# Designing a nanobody against a bacterial peptidyl-prolyl cis-trans isomerase

The starting design is a nanobody that sits against a bacterial peptidyl-prolyl cis-trans isomerase through its CDR2 and CDR3 loops. All structures and outcomes here are computed predictions, plausible but never checked by measurement.

Target: MAEGLGIEDVKEGTGEEARAGHQVTVHYVGTLTNGNKFDASRDRGPQGFSFKLGAGQVIKGWDEGVAGMRVGGVRKLTIPPELGYGARGFPPVIPPGSTLLFEVELLAVK

Starting design: QVQLVESGGGLVQAGGSLRLSCAASGSTSSILVFGWYRQAPGKERELVAAISTKSGSTYYADSVKGRFTISRDNAKNTVYLQMNSLKPEDTAVYYCAAALSILGPEYWGQGTQVTVSS

The predicted pose of the binder on its target:
Amino acid sequence: MAEGLGIEDVKEGTGEEARAGHQVTVHYVGTLTNGNKFDASRDRGPQGFSFKLGAGQVIKGWDEGVAGMRVGGVRKLTIPPELGYGARGFPPVIPPGSTLLFEVELLAVK
Amino acid sequence: QVQLVESGGGLVQAGGSLRLSCAASGSTSSILVFGWYRQAPGKERELVAAISTKSGSTYYADSVKGRFTISRDNAKNTVYLQMNSLKPEDTAVYYCAAALSILGPEYWGQGTQVTVSS
């Protein structure tokens, strides 16, 4: 487990385990520590968001925090800035130095 | 897929103004953030301005605050960059970019040249 990354399994999945190298599909909701929602995959439709796990296509907190989930599972991630967007943020959506809170549902592994 | 086409670049004297346009087409309802980037010769591409499609919140680089305004016409899927009080250091190729998520821009336009003469 990476230092500073918070992981809480809300629901354990029963399906295939996500591992580095897999193409995974998730739904997620991202919020700042003040409760402000900055992104949600369901706002763009039911298909989810797909990426290659462990490949640096997403912030480090996701590559580390999504690994080991099983399909059908739900995991809460608390991502410190060092594993997220750092001092730069992602303006105008993520302010500099933000801790990110994600709830991630694993939909598929390929 | 999303396609982005910029227009409005050109040659302008210092102190002048230009308005850049970026027409978006395709699956535009999925776009989270529009951004304008620029790249001067020998320099890295830098974010100049951005606008959230959800809240309308904007961002400006310090070098352009008070001079540039990003705006969006939701009905036409078009994003604008109004550039006032232009300086020679604003000379660059300007790119429109679209991000579908906070993971950063996935789609880029071809770029439009802005040249500011002294």
């Amino acid at each position: 487990m990476a230092e500073g990354l918070g992981i809480e399994d809300v629901k354990e999945g029963t399906g295939e385990e996500a591992r580095a190298g897999h193409q995974v599909t998730v739904h997620y909701v991202g919020t700042l520590t003040n409760g402000n929602k900055f992104d949600a995959s369901r706002d763009r439709g039911p298909q989810g968001f797909s990426f290659k796990l462990g490949a640096g296509q997403v912030i480090k907190g996701w590559d580390e925090g999504v690994a080991g989930m099983r399909v059908g599972g739900v995991r809460k991630l608390t991502i410190p800035p060092e594993l997220g967007y750092g001092a730069r943020g992602f303006p105008p959506v993520i302010p500099p130095g933000s801790t990110l809170l994600f709830e991630v549902e694993l939909l598929a592994v390929k | 897929q999303v396609q982005l086409v910029e227009s409005g670049g050109g040659l302008v004297q210092a102190g002048g103004s230009l308005r850049l346009s970026c027409a978006a087409s395709g699956s535009t309802s999925s776009i989270l953030v529009f951004g304008w980037y620029r790249q001067a010769p020998g320099k890295e591409r830098e974010l100049v301005a951005a606008i959230s499609t959800k809240s309308g919140s904007t961002y400006y680089a310090d070098s352009v605050k008070g001079r540039f305004t990003i705006s969006r016409d939701n009905a036409k899927n078009t994003v604008y960059l109004q550039m006032n009080s232009l300086k020679p250091e604003d000379t660059a190729v300007y790119y429109c970019a679209a991000a579908l998520s906070i993971l950063g821009p996935e789609y880029w336009g071809q770029g439009t040249q802005v040249t500011v003469s002294s």

Numbering runs sequentially along each chain, not by an antibody scheme. In CDR3, binder I102 lies against target F38, D39, Y85, F90 and F102, with a backbone hydrogen bond to Y85. Binder L103 meets target F49 and V58, and binder L100 makes a backbone hydrogen bond to target R44. In CDR2, binder S57 rests on target P92, and binder Y59 covers target P91 and P92.

Each mutant is built from the running best and compared with it. Edits always refer to the binder.

## 1. I51→F and E106→P

With I51→F in CDR2 and E106→P in CDR3, the mutant ranks better and becomes the running best. Position 51 only grazes target P92 before and after, and position 106 has no lasting target contact. However, binder L103 gains contact with target Y28, I59 and W62. Proline restricts the backbone and may help seat CDR3, but this mutant cannot separate the edits.

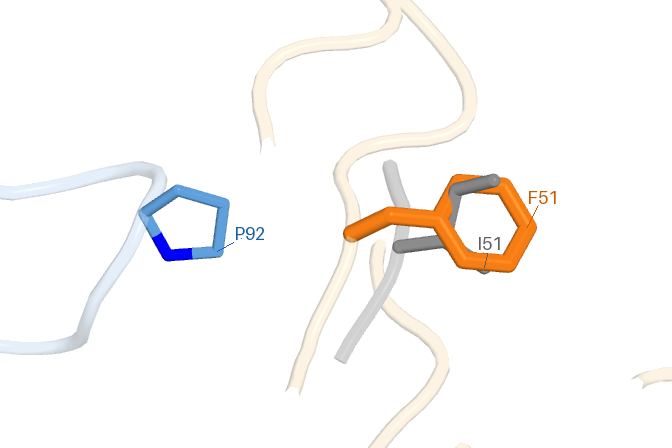
I51→F beside target P92, with the old side chain gray, the new one orange and target residues blue. The close-ups each come from a single predicted structure, whose polar contacts are dashed; the text counts only contacts that most of the models share.

## 2. V33→I

V33→I in CDR1 ranks about the same and is not kept. Valine touches target F90, and the longer isoleucine also reaches target V93. The extra nonpolar contact brings no evident benefit.

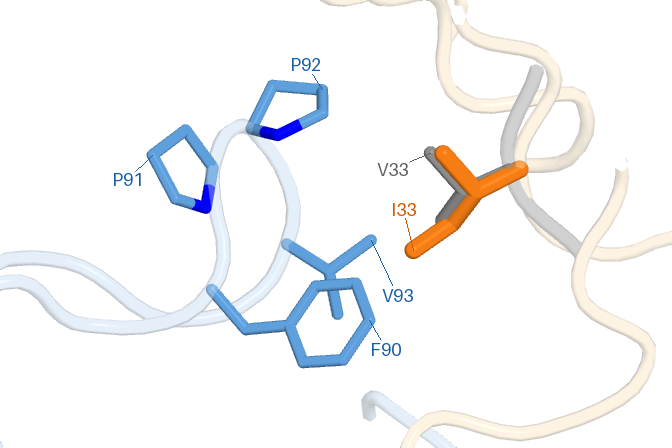
V33→I with target F90, P91, P92 and V93.

## 3. K54→W

The CDR2 edit K54→W ranks worse. Lysine lightly touches target K37 and D43, whereas tryptophan leans against K37. Losing a positive charge near the acidic D43 may cost more than the ring adds.

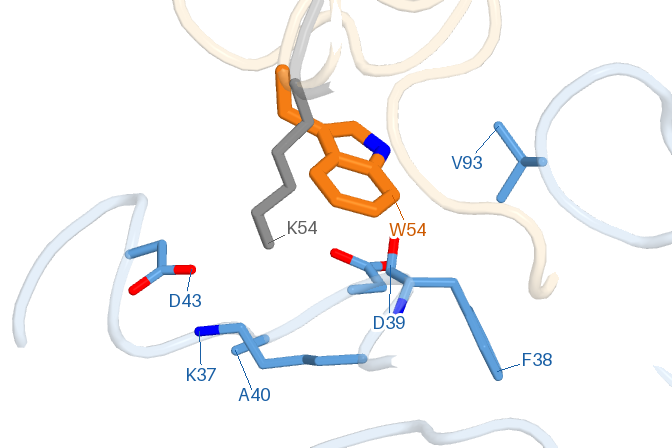
K54→W near target K37 and D43.

## 4. L32→M and Y59→T

Together, L32→M in CDR1 and Y59→T in CDR2 rank worse. Beforehand, binder L32 brushes target F38 and D39, and binder Y59 lies on target P91 and P92. The mutant cannot be placed reliably. Aromatic rings stack well on proline, so losing tyrosine is a plausible cause, though methionine may contribute.

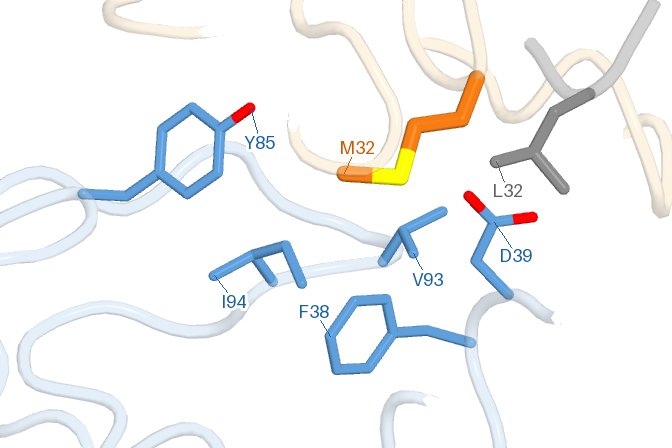
L32→M near target F38 and D39.

## 5. I102→Y

I102→Y in CDR3 ranks far worse. In the running best, isoleucine nestles among target F38, Y85, F90, V93 and I94. The mutant has no dependable pose, but the likely difficulty is that tyrosine is too large for this pocket.

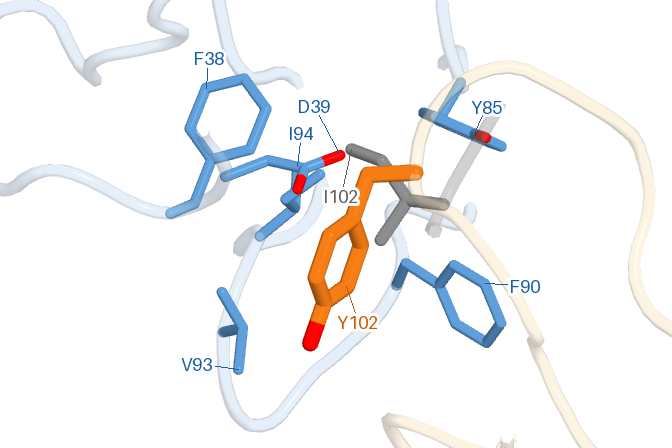
I102→Y among target F38, Y85, F90, V93 and I94.

## 6. L32→S and A50→S

Pairing L32→S in CDR1 with A50→S in CDR2 gives a mutant that ranks worse. Binder L32 skims target F38 and D39, and binder A50 skims target P91 and P92. Both edits make a nonpolar position polar, but the new placement is uncertain and these light contacts do not explain the loss.

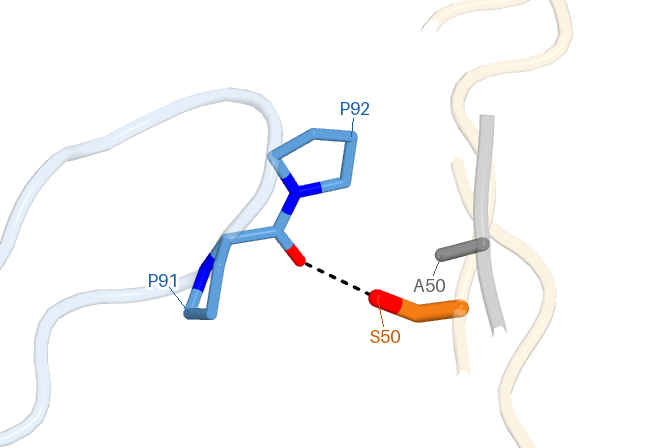
A50→S beside target P91 and P92.

## 7. S30→E, T58→W, A99→V and I102→Y

The mutant carrying S30→E, T58→W, A99→V and I102→Y ranks far worse. Before the edits, binder S30 rests on target R44, while binder T58 and A99 graze target P92 and F90, respectively. No trustworthy pose emerges afterward. I102→Y alone already causes a large drop, so this says little about the other edits.

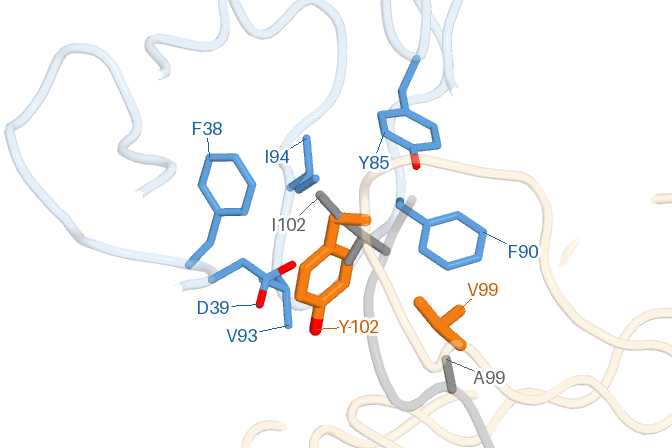
I102→Y and A99→V with target F38, Y85 and F90.

## 8. L32→M, A50→I, K54→W and I102→D

Combined, L32→M, A50→I, K54→W and I102→D rank far worse. The first three replace residues in light contact with the target, and the new contacts are unresolved. Aspartate at 102 would put a negative charge in a largely nonpolar pocket beside target D39. That is probably costly, although K54→W is also unfavorable by itself.

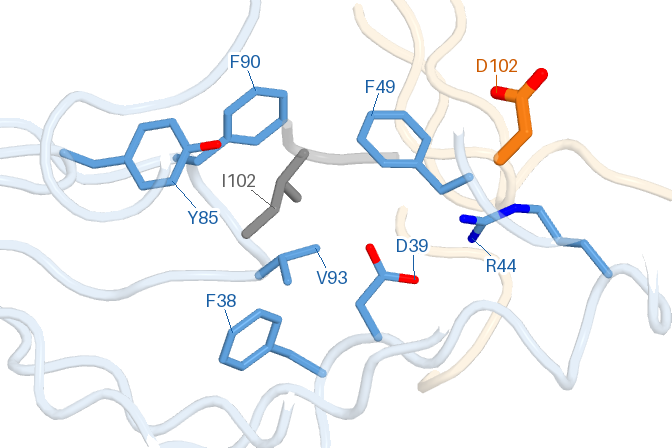
I102→D, laid onto the earlier design's pose, near target F38, D39, Y85 and F90.

## 9. T58→E

After T58→E in CDR2, the design ranks about the same, so the running best stands. Either side chain only brushes target P92, which may explain why a new charge is tolerated.

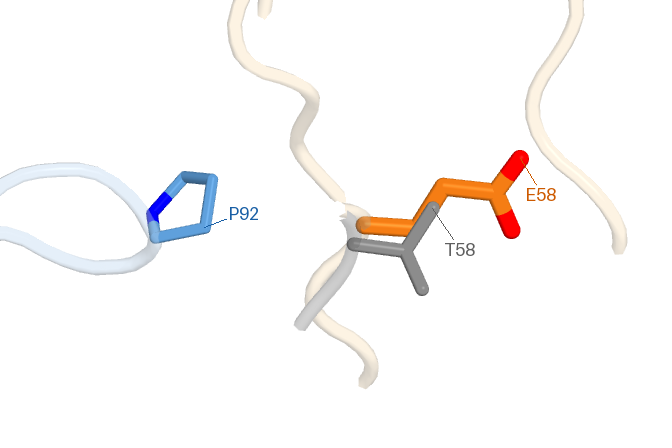
T58→E beside target P92.

## 10. I102→T

I102→T in CDR3 ranks far better and is carried forward. Threonine keeps isoleucine's contacts with target F38, Y85, F90 and I94, along with the backbone hydrogen bond to Y85. It gives up target V93 but now meets target D39, hydrogen bonding to it through both side chain and backbone. Binder L32 also settles against D39.

Threonine branches close to the backbone like isoleucine, but offers a hydroxyl beside its methyl group. It appears to suit a nonpolar pocket with an acidic edge, avoiding both tyrosine's bulk and aspartate's charge.

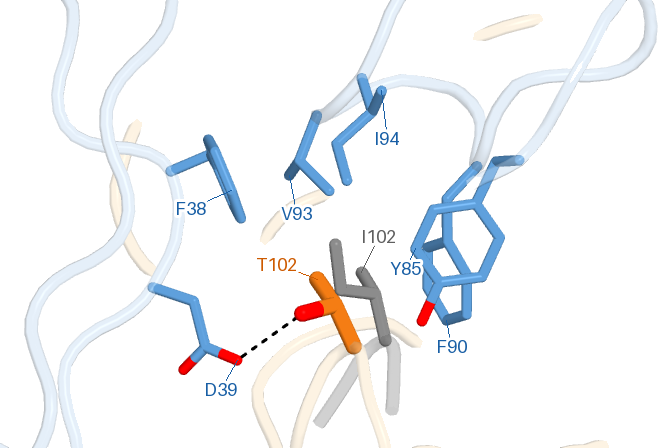
I102→T among target F38, D39, Y85, F90 and I94.

## 11. F51→I

The reversal F51→I in CDR2 ranks level with the running best, and F51 stays. Both residues make only glancing contact with target P92. This suggests that E106→P drives the gain in mutant 1, although position 102 has since changed.

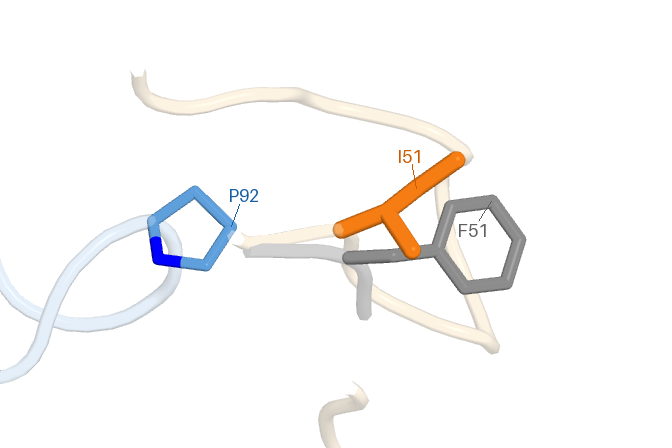
F51→I beside target P92.

## 12. S52→Y, A99→L, S101→Q and G104→N

With S52→Y in CDR2 and A99→L, S101→Q and G104→N in CDR3, the mutant ranks far worse. In the running best, binder A99 sits against target F90. The others touch lightly: binder S52 at target P92 and V93, binder S101 around target Y28 and D39, and binder G104 at target F49 and Q57. Every edit enlarges a small residue, so crowding is plausible, but the pose is unreliable and no single edit can be blamed.

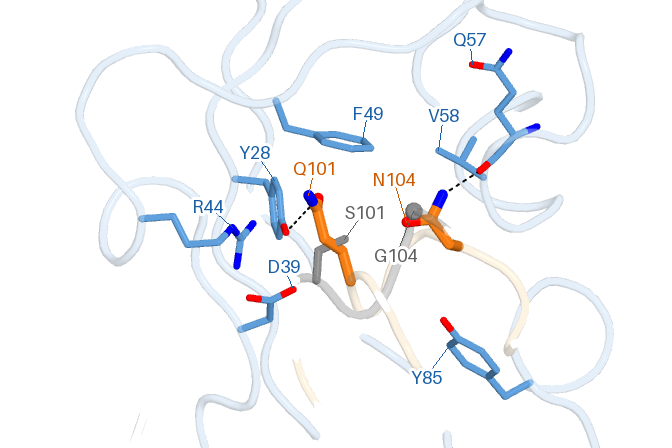
S101→Q and G104→N near target Y28, D39, F49 and Q57.

## 13. S52→D, Y59→K, A99→I and S101→R

The set S52→D, Y59→K, A99→I and S101→R ranks far worse. It again enlarges binder positions 52, 99 and 101, while adding charges and removing the ring that covers target P91 and P92. Bulk, charge or lost stacking could each matter, and the placement is too uncertain to distinguish them.

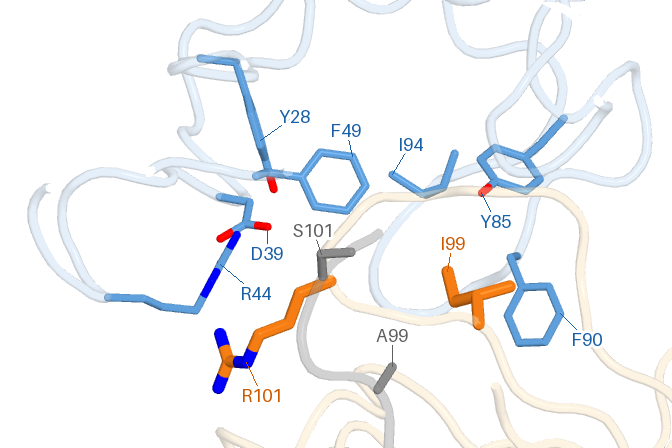
S101→R and A99→I near target Y28, D39, R44 and F90.

## 14. L100→W and L103→A

The CDR3 pair L100→W and L103→A ranks far worse. Position 100 keeps its backbone hydrogen bond to target R44. Binder L103 fills a hydrophobic pocket formed by target Y28, F49, V58, I59, W62 and F102, whereas alanine rests only against W62 and makes a backbone-to-backbone hydrogen bond with I59.

Elsewhere, binder S101 gains a hydrogen bond to target Y28 and contact with target F49, while binder V33 loses target F90. The emptied pocket probably hurts, but tryptophan may too.

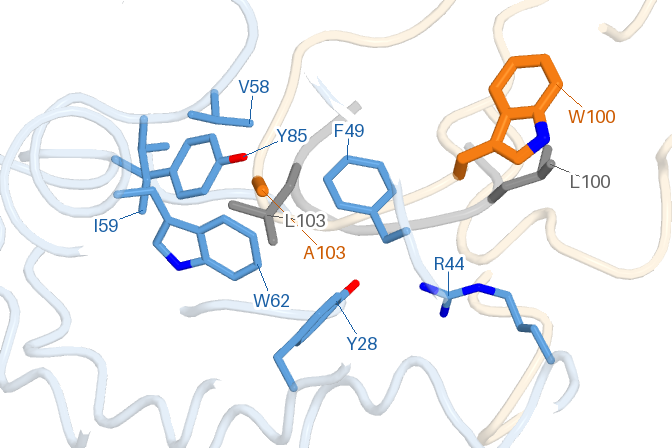
L103→A and L100→W with target Y28, R44, F49, I59 and W62.

## 15. S30→L, I31→V, V33→T and F51→I

S30→L, I31→V and V33→T in CDR1, joined by F51→I in CDR2, rank better, and all enter the running best. Position 30 goes from resting on target R44 to grazing target D43 and R44. Position 33 keeps target V93 but loses F90 and P92. Position 31 still lacks a stable target contact, and 51 still skims target P92. These reduced contacts do not explain the gain.

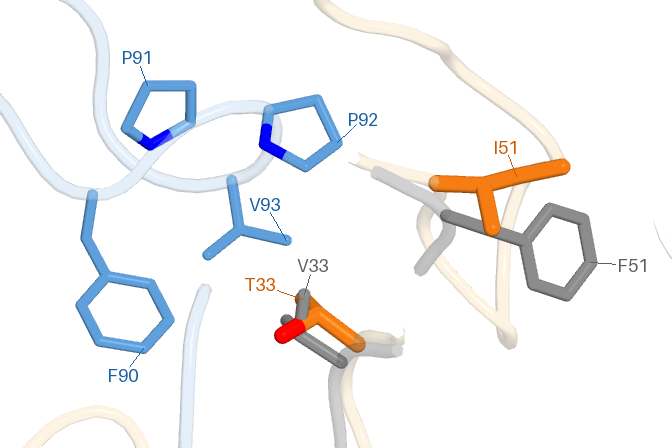
V33→T and F51→I with target F90, P91, P92 and V93.

## 16. S52→I

On its own, S52→I in CDR2 ranks far worse. Isoleucine presses on target P92 and V93, which serine only brushes. Meanwhile, binder T33, S57 and T102 lose their packing against target V93, P92 and Y85, respectively. The larger side chain seems to act as a wedge, gaining contact at the expense of the surrounding interface.

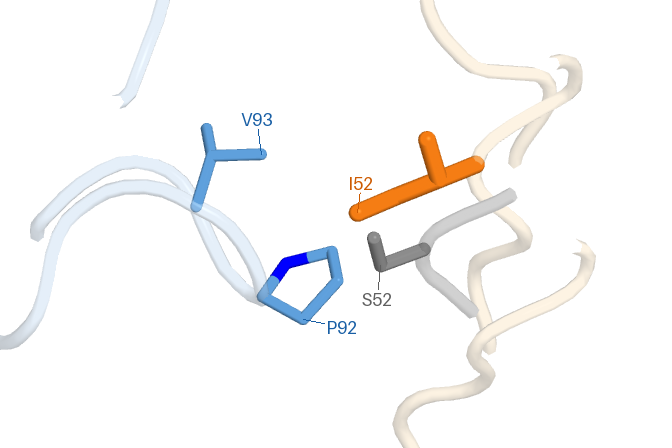
S52→I beside target P92 and V93.

## 17. L100→W

The single CDR3 edit L100→W ranks far worse. The backbone hydrogen bond to target R44 persists, so the contacts leave the drop unexplained. This also means that the loss in mutant 14 cannot be assigned to L103→A alone.

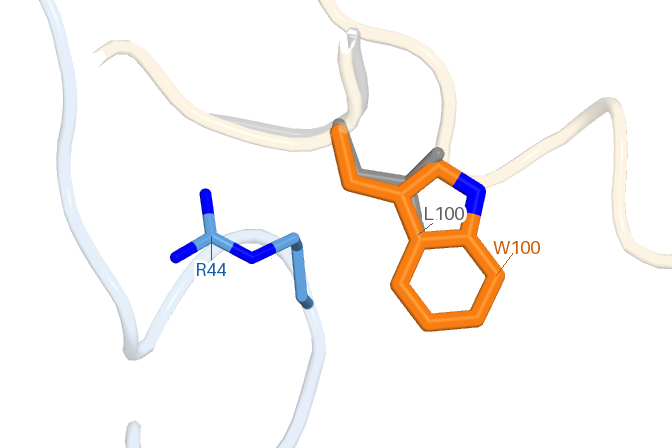
L100→W beside target R44.

## The overall best design

Mutant 15 is the overall best and ranks far better than the start. It carries S30→L, I31→V, V33→T, I102→T and E106→P, with position 51 back to isoleucine.

Final design: QVQLVESGGGLVQAGGSLRLSCAASGSTSLVLTFGWYRQAPGKERELVAAISTKSGSTYYADSVKGRFTISRDNAKNTVYLQMNSLKPEDTAVYYCAAALSTLGPPYWGQGTQVTVSS

Its interface is predicted with confidence. Alongside the CDR3 contacts, binder framework residue L47 meets target P91. Binder K54 forms a salt bridge with target D43, although it also lies near the like charge of target K37.

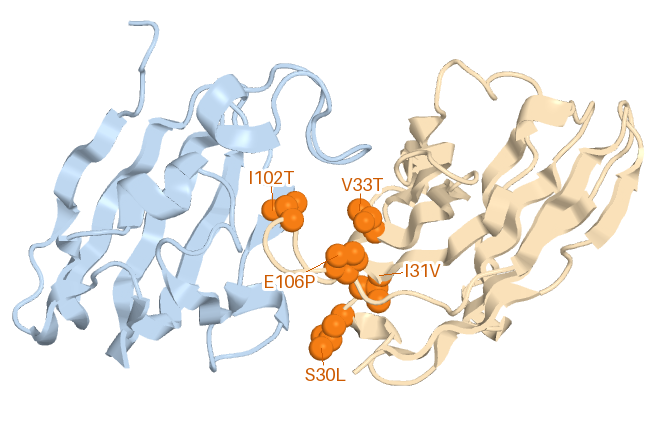
The final complex, with the target pale blue, the binder pale orange and side chains that differ from the start as orange spheres.

## What this target wants from a binder

The predictions favor an interface centered on binder positions 102 and 103. At 102, they favor compact threonine, which fits among the target's aromatic residues and hydrogen bonds to target D39. At 103, leucine fills the hydrophobic pocket around target W62, though no single edit isolates its value. Support comes from binder Y59 on the target's prolines, binder K54 near target D43, and binder L100 bonding through its backbone to target R44. Proline at binder 106 probably helps indirectly.

The predictions disfavor tyrosine, and probably aspartate, at binder 102, as well as tryptophan at 54 or 100. They favor keeping binder 52 small and, on the weaker evidence of combined edits, 99, 101 and 104 too. Added bulk against the target loop from F90 to V93 is best avoided where it displaces existing contacts.